The binder, an antibody Fv, covered a patch of the bacterial ferrous iron transport protein A made up of two helices, several strands and their adjoining loops. Acidic residues dotted the helices and loops, with hydrophobic side chains exposed between them and along the strands. All structures and binding effects here were computational predictions, with no experimental measurement behind them.

Target sequence: MRNLTHGKLNTEYIIKAVETNDKELKEFLFTLGCYEGETVTIISILAENYVIAVKDARYSIDKDLAEVISI

Starting design: VH: QVQLQESGGGLVNLGGSMTLSCVASGFTSSFGSASWVRQTPEKTLELVAAINYSGSRKYYPDTLKGRVTISRDNAKKTLYLQMSSLNFEDTALYYCARDTYGHQAMVYWGQGTTVTVSS VL: DIELTQSPPSLPVSLGDQVSISCRSSQSVFDSNGFVYLHWYLQKPGQSPKLVIYKLSNRASGVPDRFSGSGSGTDFTLKISRVAAEDLGLYFCSQRFVRPPTFGSGTKLEIK

Folding the sequences together gives this model.
Amino acid sequence: MRNLTHGKLNTEYIIKAVETNDKELKEFLFTLGCYEGETVTIISILAENYVIAVKDARYSIDKDLAEVISI
Amino acid sequence: QVQLQESGGGLVNLGGSMTLSCVASGFTSSFGSASWVRQTPEKTLELVAAINYSGSRKYYPDTLKGRVTISRDNAKKTLYLQMSSLNFEDTALYYCARDTYGHQAMVYWGQGTTVTVSS
Amino acid sequence: DIELTQSPPSLPVSLGDQVSISCRSSQSVFDSNGFVYLHWYLQKPGQSPKLVIYKLSNRASGVPDRFSGSGSGTDFTLKISRVAAEDLGLYFCSQRFVRPPTFGSGTKLEIK
């Protein structure tokens, strides 16, 4: 199963799941709109910082968060 | 109400080894992404090690690689730091710290445990 | 590693003063989307560091609005508009743009 770190820049992906047992992480991603069925696009990767677009807003998340978003 | 409590510090001989522990308590289920940071007697802060939630990714500064190991036990909400080949420059106050996902910064810090290396 | 150089190393003040603390990075901590990975911490005497400002200019929870952060390029400033007794201590800037995260040399804010 691939996750967002396997994604290409400027490509829309549909989130299949948020794969974590960390309740706080899951709730945080939910507040950004990162949940099953929503689209996410990687805008840039610099060092281990992923800038993503979700629901017409941009967020910076690190690689650890990107890894739990299955696509 | 998250609290982080380090332990395991003390006096250690030059060239020796020791293990530090950090226990998280409060509502949160675990540490999340976590780090060990030390403060030297000169008050300089330095990263010692970092680890992600699953433990699949660990980071060590080049100057510490080979003699420092970070690990975690998520069931016990505990973070560990193993150090070997200790030298005088390792004398410091050792903090564990936890990132929060929205800040991308170390928000929760423990109270520290002191390691003193002596001859 | 990104080095962070703070000035001054010590800043004697009177309560009520406006003060500025400078931090300079050895290389950029910006990304092209405008995210800035530069933070400020306060370590009060006998305490662990506490986050004051994150991502350049955002105040951490519970931090009063007399604190502000700014900067561009490699030059960053923490400003305190009316220093209170609870603001005294050791200030560190920090970056988490590249590994390892690094901390500035420190600025001690103390009473004259």

Binder residues are marked HC (heavy chain) or LC (light chain), and unmarked residues belong to the target. Numbering runs sequentially along each chain. The starting design was the first baseline.

## Variant 1

HC T28Y + HC N52H was predicted to come out far behind the baseline. HC T28, in CDR-H1, had rested against E24, while HC N52, in CDR-H2, had only grazed D64 and E67. Both substitutions added rings that may have crowded the helices, but the variant gave no reliable complex in which to check.

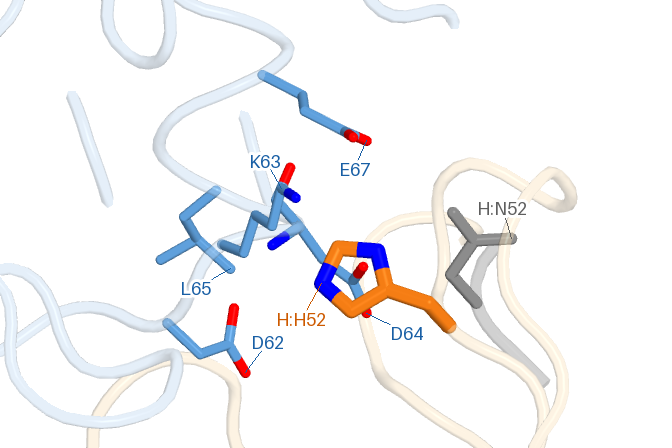
HC N52H on the baseline pose near K63, D64 and E67, with the old side chain gray, the new one orange and target residues blue. Throughout, dashed lines are the polar contacts of just the one model drawn; the text counts only contacts that most of the models share.

## Variant 2

HC G102A + LC D31E + LC V98A seemed to leave predicted affinity much lower. HC G102 had brushed F28, LC D31 had lain against L46, and LC V98 had skimmed A47. No dependable pose emerged, and these modest contacts did not explain so large a loss. Replacing glycine may have restricted the CDR-H3 backbone.

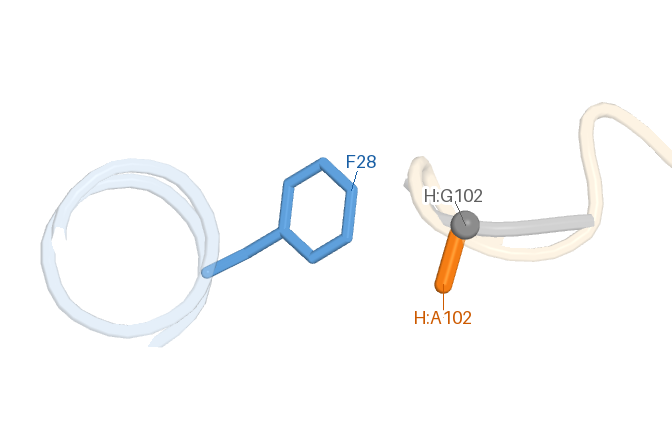
HC G102A on the baseline pose beside F28.

## Variant 3

With HC Y101H + LC N33I + LC R96Y, the binder was expected to bind far less strongly. HC Y101, in CDR-H3, had hydrogen-bonded to D22 and nestled against E24, L25, F28 and L65. LC N33 had hydrogen-bonded to S44 and R58, and LC R96 had formed a salt bridge with D62. The placement became uncertain, plausibly because histidine was smaller and more polar, isoleucine lacked hydrogen-bonding groups and tyrosine lacked the charge.

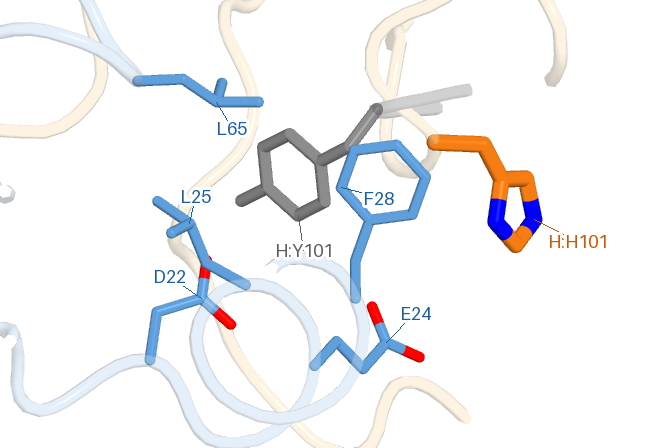
HC Y101H on the baseline pose among D22, E24, L25, F28 and L65.

## Variant 4

HC S30G + HC Y53E + HC R57M rendered the binder much less potent in the prediction. HC S30 and HC Y53 had made only glancing contact with D22 and T20, respectively. HC R57, in CDR-H2, had formed salt bridges with D64 and E67 despite lying against the like-charged K63. Losing that charge was a likely reason no settled pose appeared, though it was not tested alone.

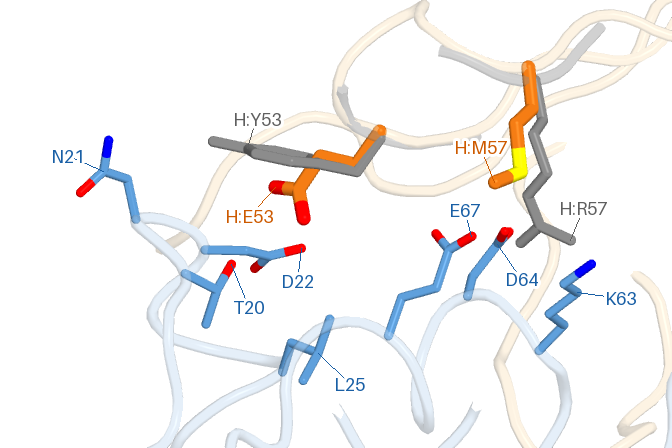
HC R57M and HC Y53E on the baseline pose near T20, D22, K63, D64 and E67.

## Variant 5

HC Q104K + LC F35N fell well behind the baseline in the modelling. Both positions had faced the strands, with HC Q104 hydrogen-bonding to N49 and S60 and LC F35 covering V51, Y59 and S60. Lysine could not accept hydrogen bonds as the amide could, and asparagine offered little nonpolar surface. Either might explain why the complex could not be placed reliably.

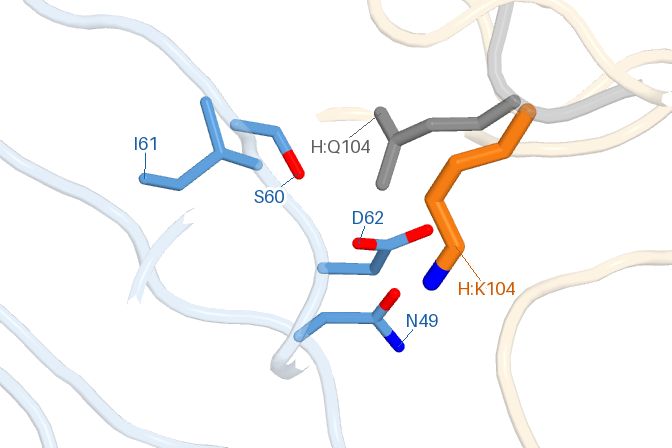
HC Q104K on the baseline pose near N49, S60, I61 and D62.

## Variant 6

HC G32A + HC R57F + LC V98M appeared to lower computed affinity sharply. HC G32 and LC V98 had been marginal contacts for D22 and A47. The clearest chemical loss was again at HC 57, where phenylalanine could not pair with D64 and E67. Without a trustworthy pose, the share of each substitution stayed unknown.

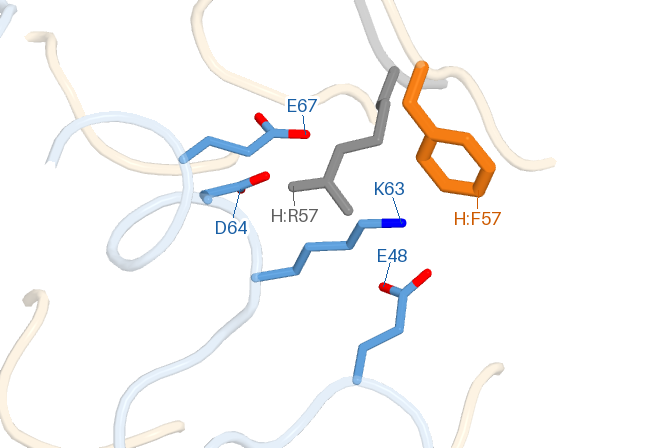
HC R57F on the baseline pose near E48, K63, D64 and E67.

## Variant 7

Carrying LC D31F + LC N33H + LC V98F, the binder was predicted to bind much more weakly. In CDR-L1, LC D31 had met L46, and LC N33 had sat against V51 while bonding to S44 and R58. LC V98 had lain at the edge of A47. No convincing pose resulted, perhaps because the added rings were too bulky for the strand surface.

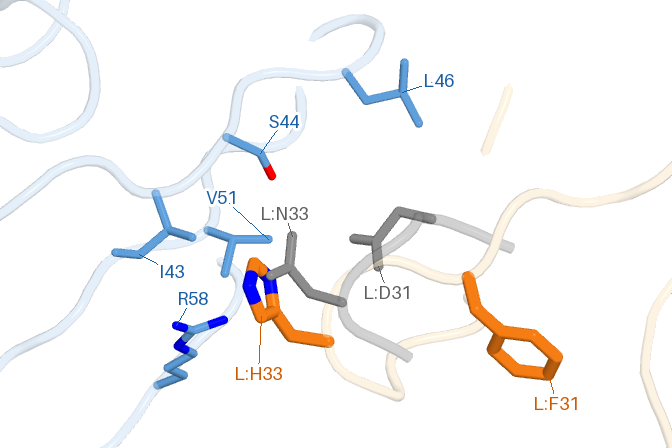
LC N33H and LC D31F on the baseline pose near S44, L46, V51 and R58.

## Variant 8

HC T28L + LC F97S made for a far less potent binder in the calculations. HC T28 had touched E24, and LC F97, in CDR-L3, had leaned on L46 with a backbone hydrogen bond to N49. Leucine put a nonpolar group beside an acid, and serine probably left L46 uncovered, although the pose was too uncertain to show it.

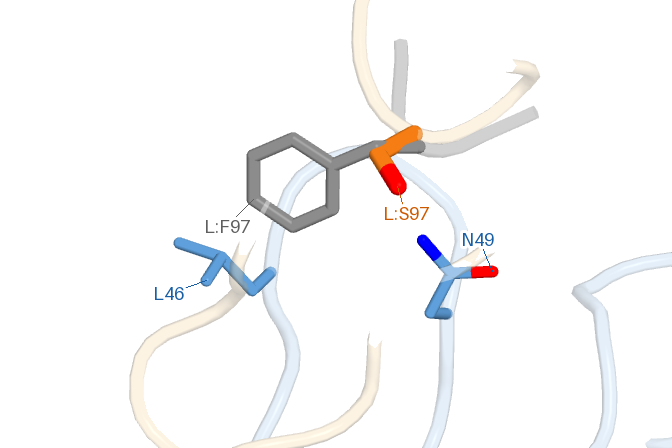
LC F97S on the baseline pose beside L46 and N49.

## Variant 9

HC S33N + HC Y53E + LC F97Y was predicted to come out about level with the baseline and was not carried forward. LC Y97 kept the L46 contact and the backbone bond to N49, and also reached A47. HC E53 lay against D22, where the tyrosine had grazed T20. However, HC N33 only brushed D64 and L65, giving up the serine's hydrogen bond to D64, and HC Q104 lost its hold on N49 and S60. Gains and losses may have cancelled.

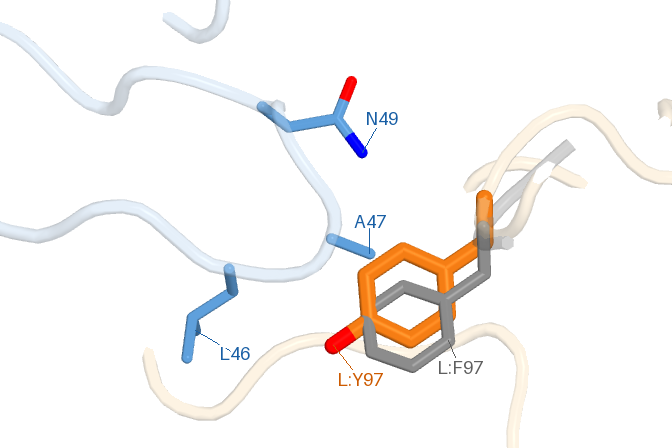
LC F97Y beside L46, A47 and N49.

## Variant 10

HC Y101M + LC F35L seemed to reduce predicted affinity greatly. The substitutions removed the aromatic rings that had covered L25 and F28 on one side and V51 and Y59 on the other. Both replacements were hydrophobic, yet no reliable pose formed, suggesting that at least one site needed a broad, flat side chain.

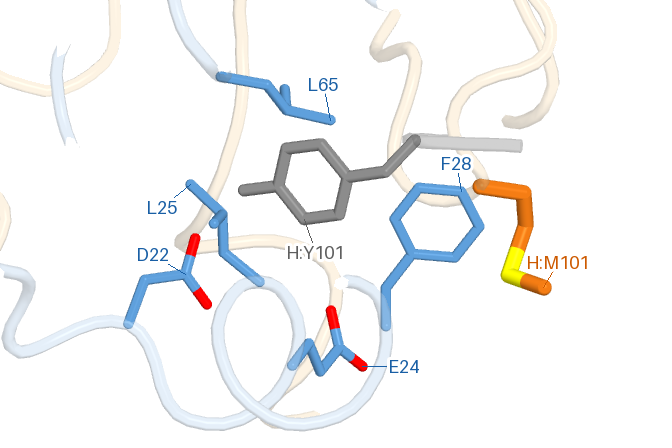
HC Y101M on the baseline pose among D22, E24, L25, F28 and L65.

## Variant 11

After LC D31E + LC R99Y, the binder was expected to hold the target far less tightly. LC R99, in CDR-L3, had formed a salt bridge with the loop residue E48, which tyrosine could not replace. The longer acid at LC 31, beside L46, had also appeared in variant 2 and could not be ruled out. The complex remained unresolved.

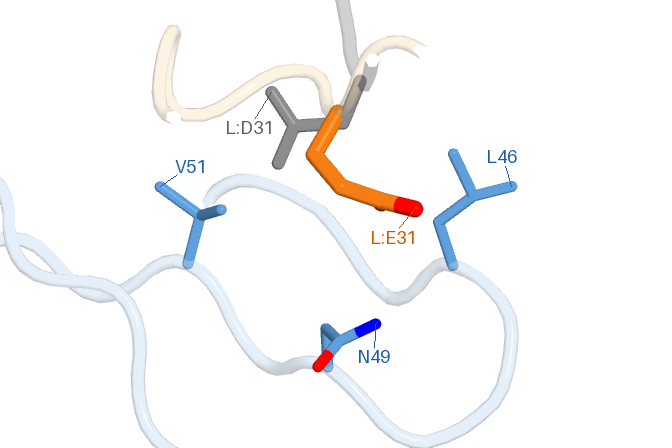
LC D31E on the baseline pose near L46, N49 and V51.

## Variant 12

LC V98R + LC R99K left the binder much less potent by prediction. Lysine preserved the charge that had paired with E48, but the variant still had no dependable pose. Arginine's reach and hydrogen-bonding geometry may have mattered at LC 99, or the large new side chain at LC 98 may have fitted poorly beside A47.

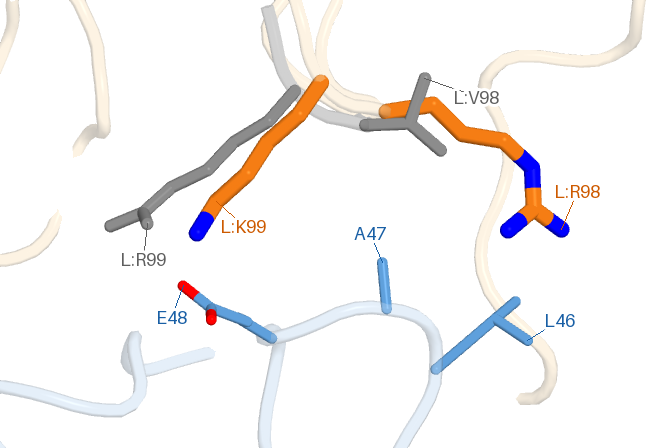
LC R99K and LC V98R on the baseline pose near L46, A47 and E48.

## Variant 13

HC S29T + HC R98L + LC F97R trailed the baseline by a wide predicted margin. HC S29 had skimmed D22 and K23, HC R98 had formed a salt bridge with E24, and LC F97 had covered L46. Removing a charge beside an acid while adding one beside a leucine looked like a poor match, though no firm pose was available to confirm this.

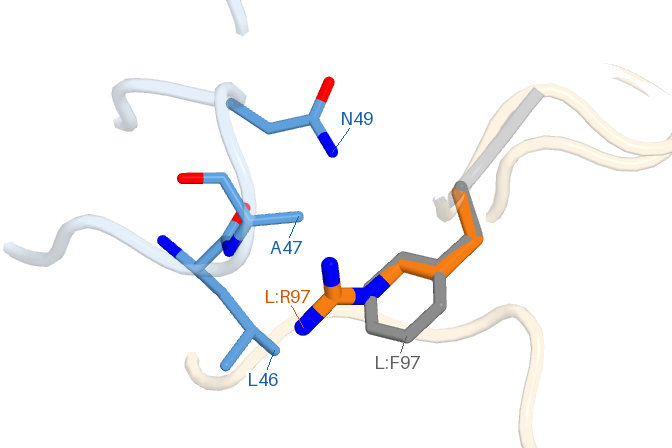
LC F97R on the baseline pose near L46, A47 and N49.

## Variant 14

HC S56Y + HC R98E appeared to leave computed affinity far lower. HC S56 had made no consistent contact with the target. At HC 98, glutamate reversed the charge facing E24, so repulsion or a disturbed CDR-H3 could have accounted for the uncertain placement.

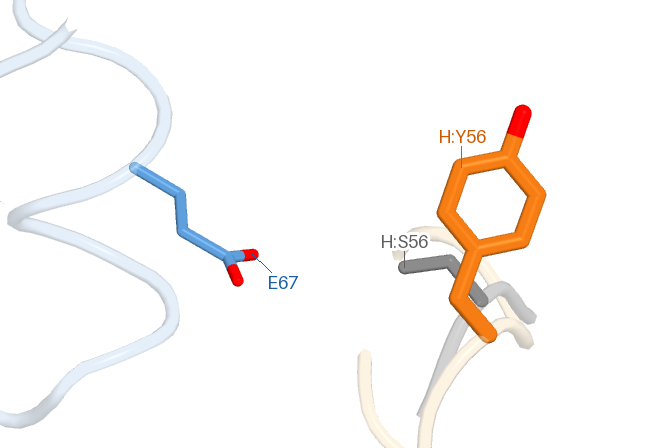
HC S56Y on the baseline pose near E67.

## Variant 15

With HC A34L + HC V107E + LC V98A, the binder was predicted to bind less strongly, a clear but not drastic loss. Neither HC position had touched the target consistently, and LC V98 had only grazed A47. The pose was unreliable and the old contacts did not explain the result. An indirect effect on loop shape was possible.

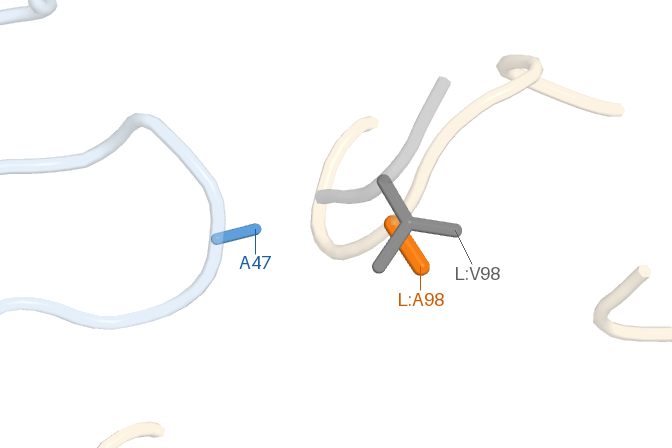
LC V98A beside A47.

## Variant 16

HC R57L + HC R98Y rendered the modelled binder far less potent. The substitutions removed the charges that had paired with D64 and E67 on one helix and E24 on the other, and no credible pose remained. Every replacement of either arginine had accompanied a large predicted loss, though always alongside other changes.

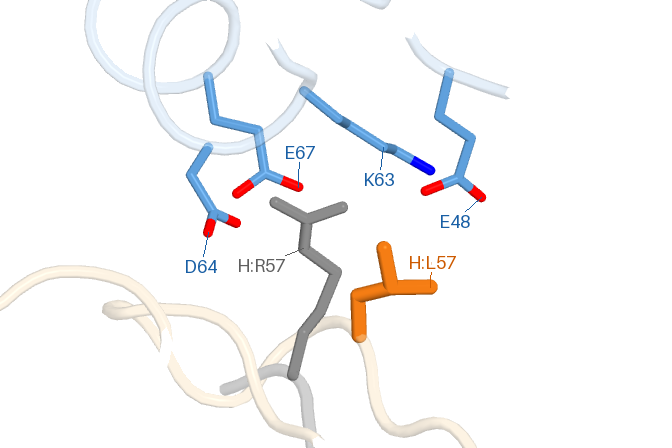
HC R57L near E48, K63, D64 and E67.

## Variant 17

HC S33K + LC S32D was predicted to come out ahead of the baseline and replaced it. HC S33, in CDR-H1, had hydrogen-bonded to D64, whereas the longer, positively charged HC K33 formed salt bridges with both D62 and D64. LC 32 made no lasting target contact before or after. The lysine was therefore the likelier source of the gain, although it was not tested separately.

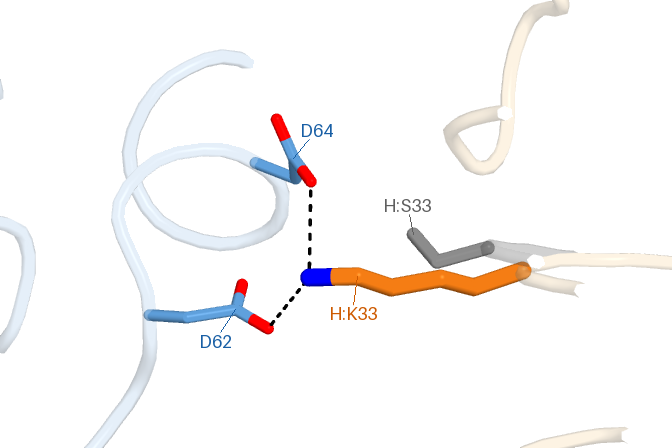
HC S33K beside D62 and D64.

## Variant 18

HC Y101F + LC F30E + LC F97L seemed to raise predicted affinity far above that of variant 17, and became the baseline. HC F101 kept its ring against E24, L25 and F28, but lost the contacts with D22 and L65, including the hydrogen bond to D22. LC L97 still covered L46, without the A47 contact or the backbone bond to N49. LC E30 grazed L46 much as the phenylalanine had.

Elsewhere, HC S29 gained a hydrogen bond to D22 and settled against E24 with a backbone hydrogen bond, while the salt bridge between HC R98 and E24 disappeared. Removing the tyrosine hydroxyl may have let CDR-H1 engage this edge more closely, but no single substitution could be credited.

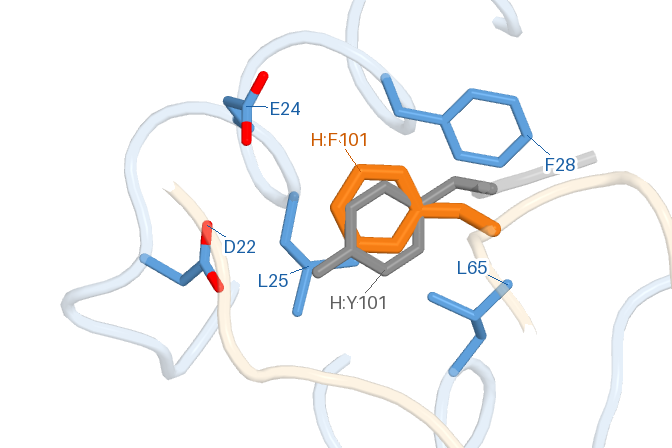
HC Y101F among D22, E24, L25, F28 and L65.

## The resulting design

Variant 18 was the best design overall, carrying HC S33K + HC Y101F + LC F30E + LC S32D + LC F97L. Its predicted binding was far better than that of the starting design, and its interface was modelled with confidence.

Final sequence: VH: QVQLQESGGGLVNLGGSMTLSCVASGFTSSFGKASWVRQTPEKTLELVAAINYSGSRKYYPDTLKGRVTISRDNAKKTLYLQMSSLNFEDTALYYCARDTFGHQAMVYWGQGTTVTVSS VL: DIELTQSPPSLPVSLGDQVSISCRSSQSVEDDNGFVYLHWYLQKPGQSPKLVIYKLSNRASGVPDRFSGSGSGTDFTLKISRVAAEDLGLYFCSQRLVRPPTFGSGTKLEIK

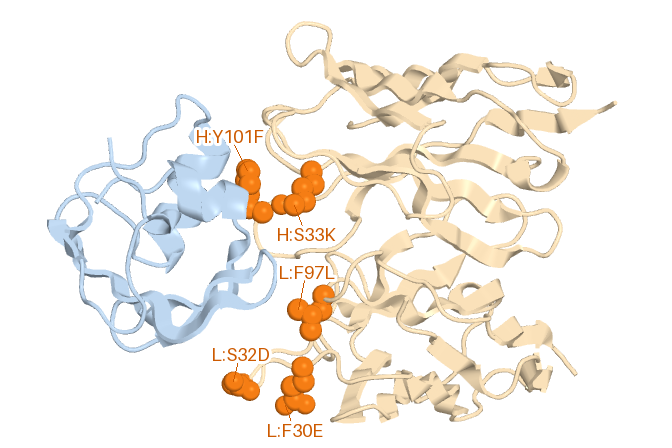
The whole final complex, with the target pale blue, the binder pale orange and side chains differing from the start shown as orange spheres.

## What the target wanted

The predictions favored long, positively charged side chains facing the acidic cluster. In the best design, HC K33 paired with E48, D62 and D64, HC R57 with E48, D64 and E67, and LC R99 with E48. Neutral polar groups added hydrogen bonds: HC T28 and HC S29 at the D22 and E24 edge, HC N52 at D64, LC N33 at S44 and R58, and HC Q104 and LC Y37 at S60.

The hydrophobic patches favored matching cover. HC 101 suited a six-membered aromatic ring over L25 and F28, with no need for a hydroxyl. HC F31 lay against L25 and L65, and LC F35 against V51 and Y59. LC 97 accepted phenylalanine, tyrosine or leucine against L46.

The changes to avoid, judging by the predictions, were hydrophobic replacements at HC 57, serine or arginine at LC 97, loss of the ring at LC 35, histidine or methionine at HC 101, and extra bulk at LC 31 or LC 33. Arginine also looked worth keeping at LC 99 and HC 98, even though the latter's salt bridge proved dispensable. Because every variant combined substitutions, these preferences remained inferences.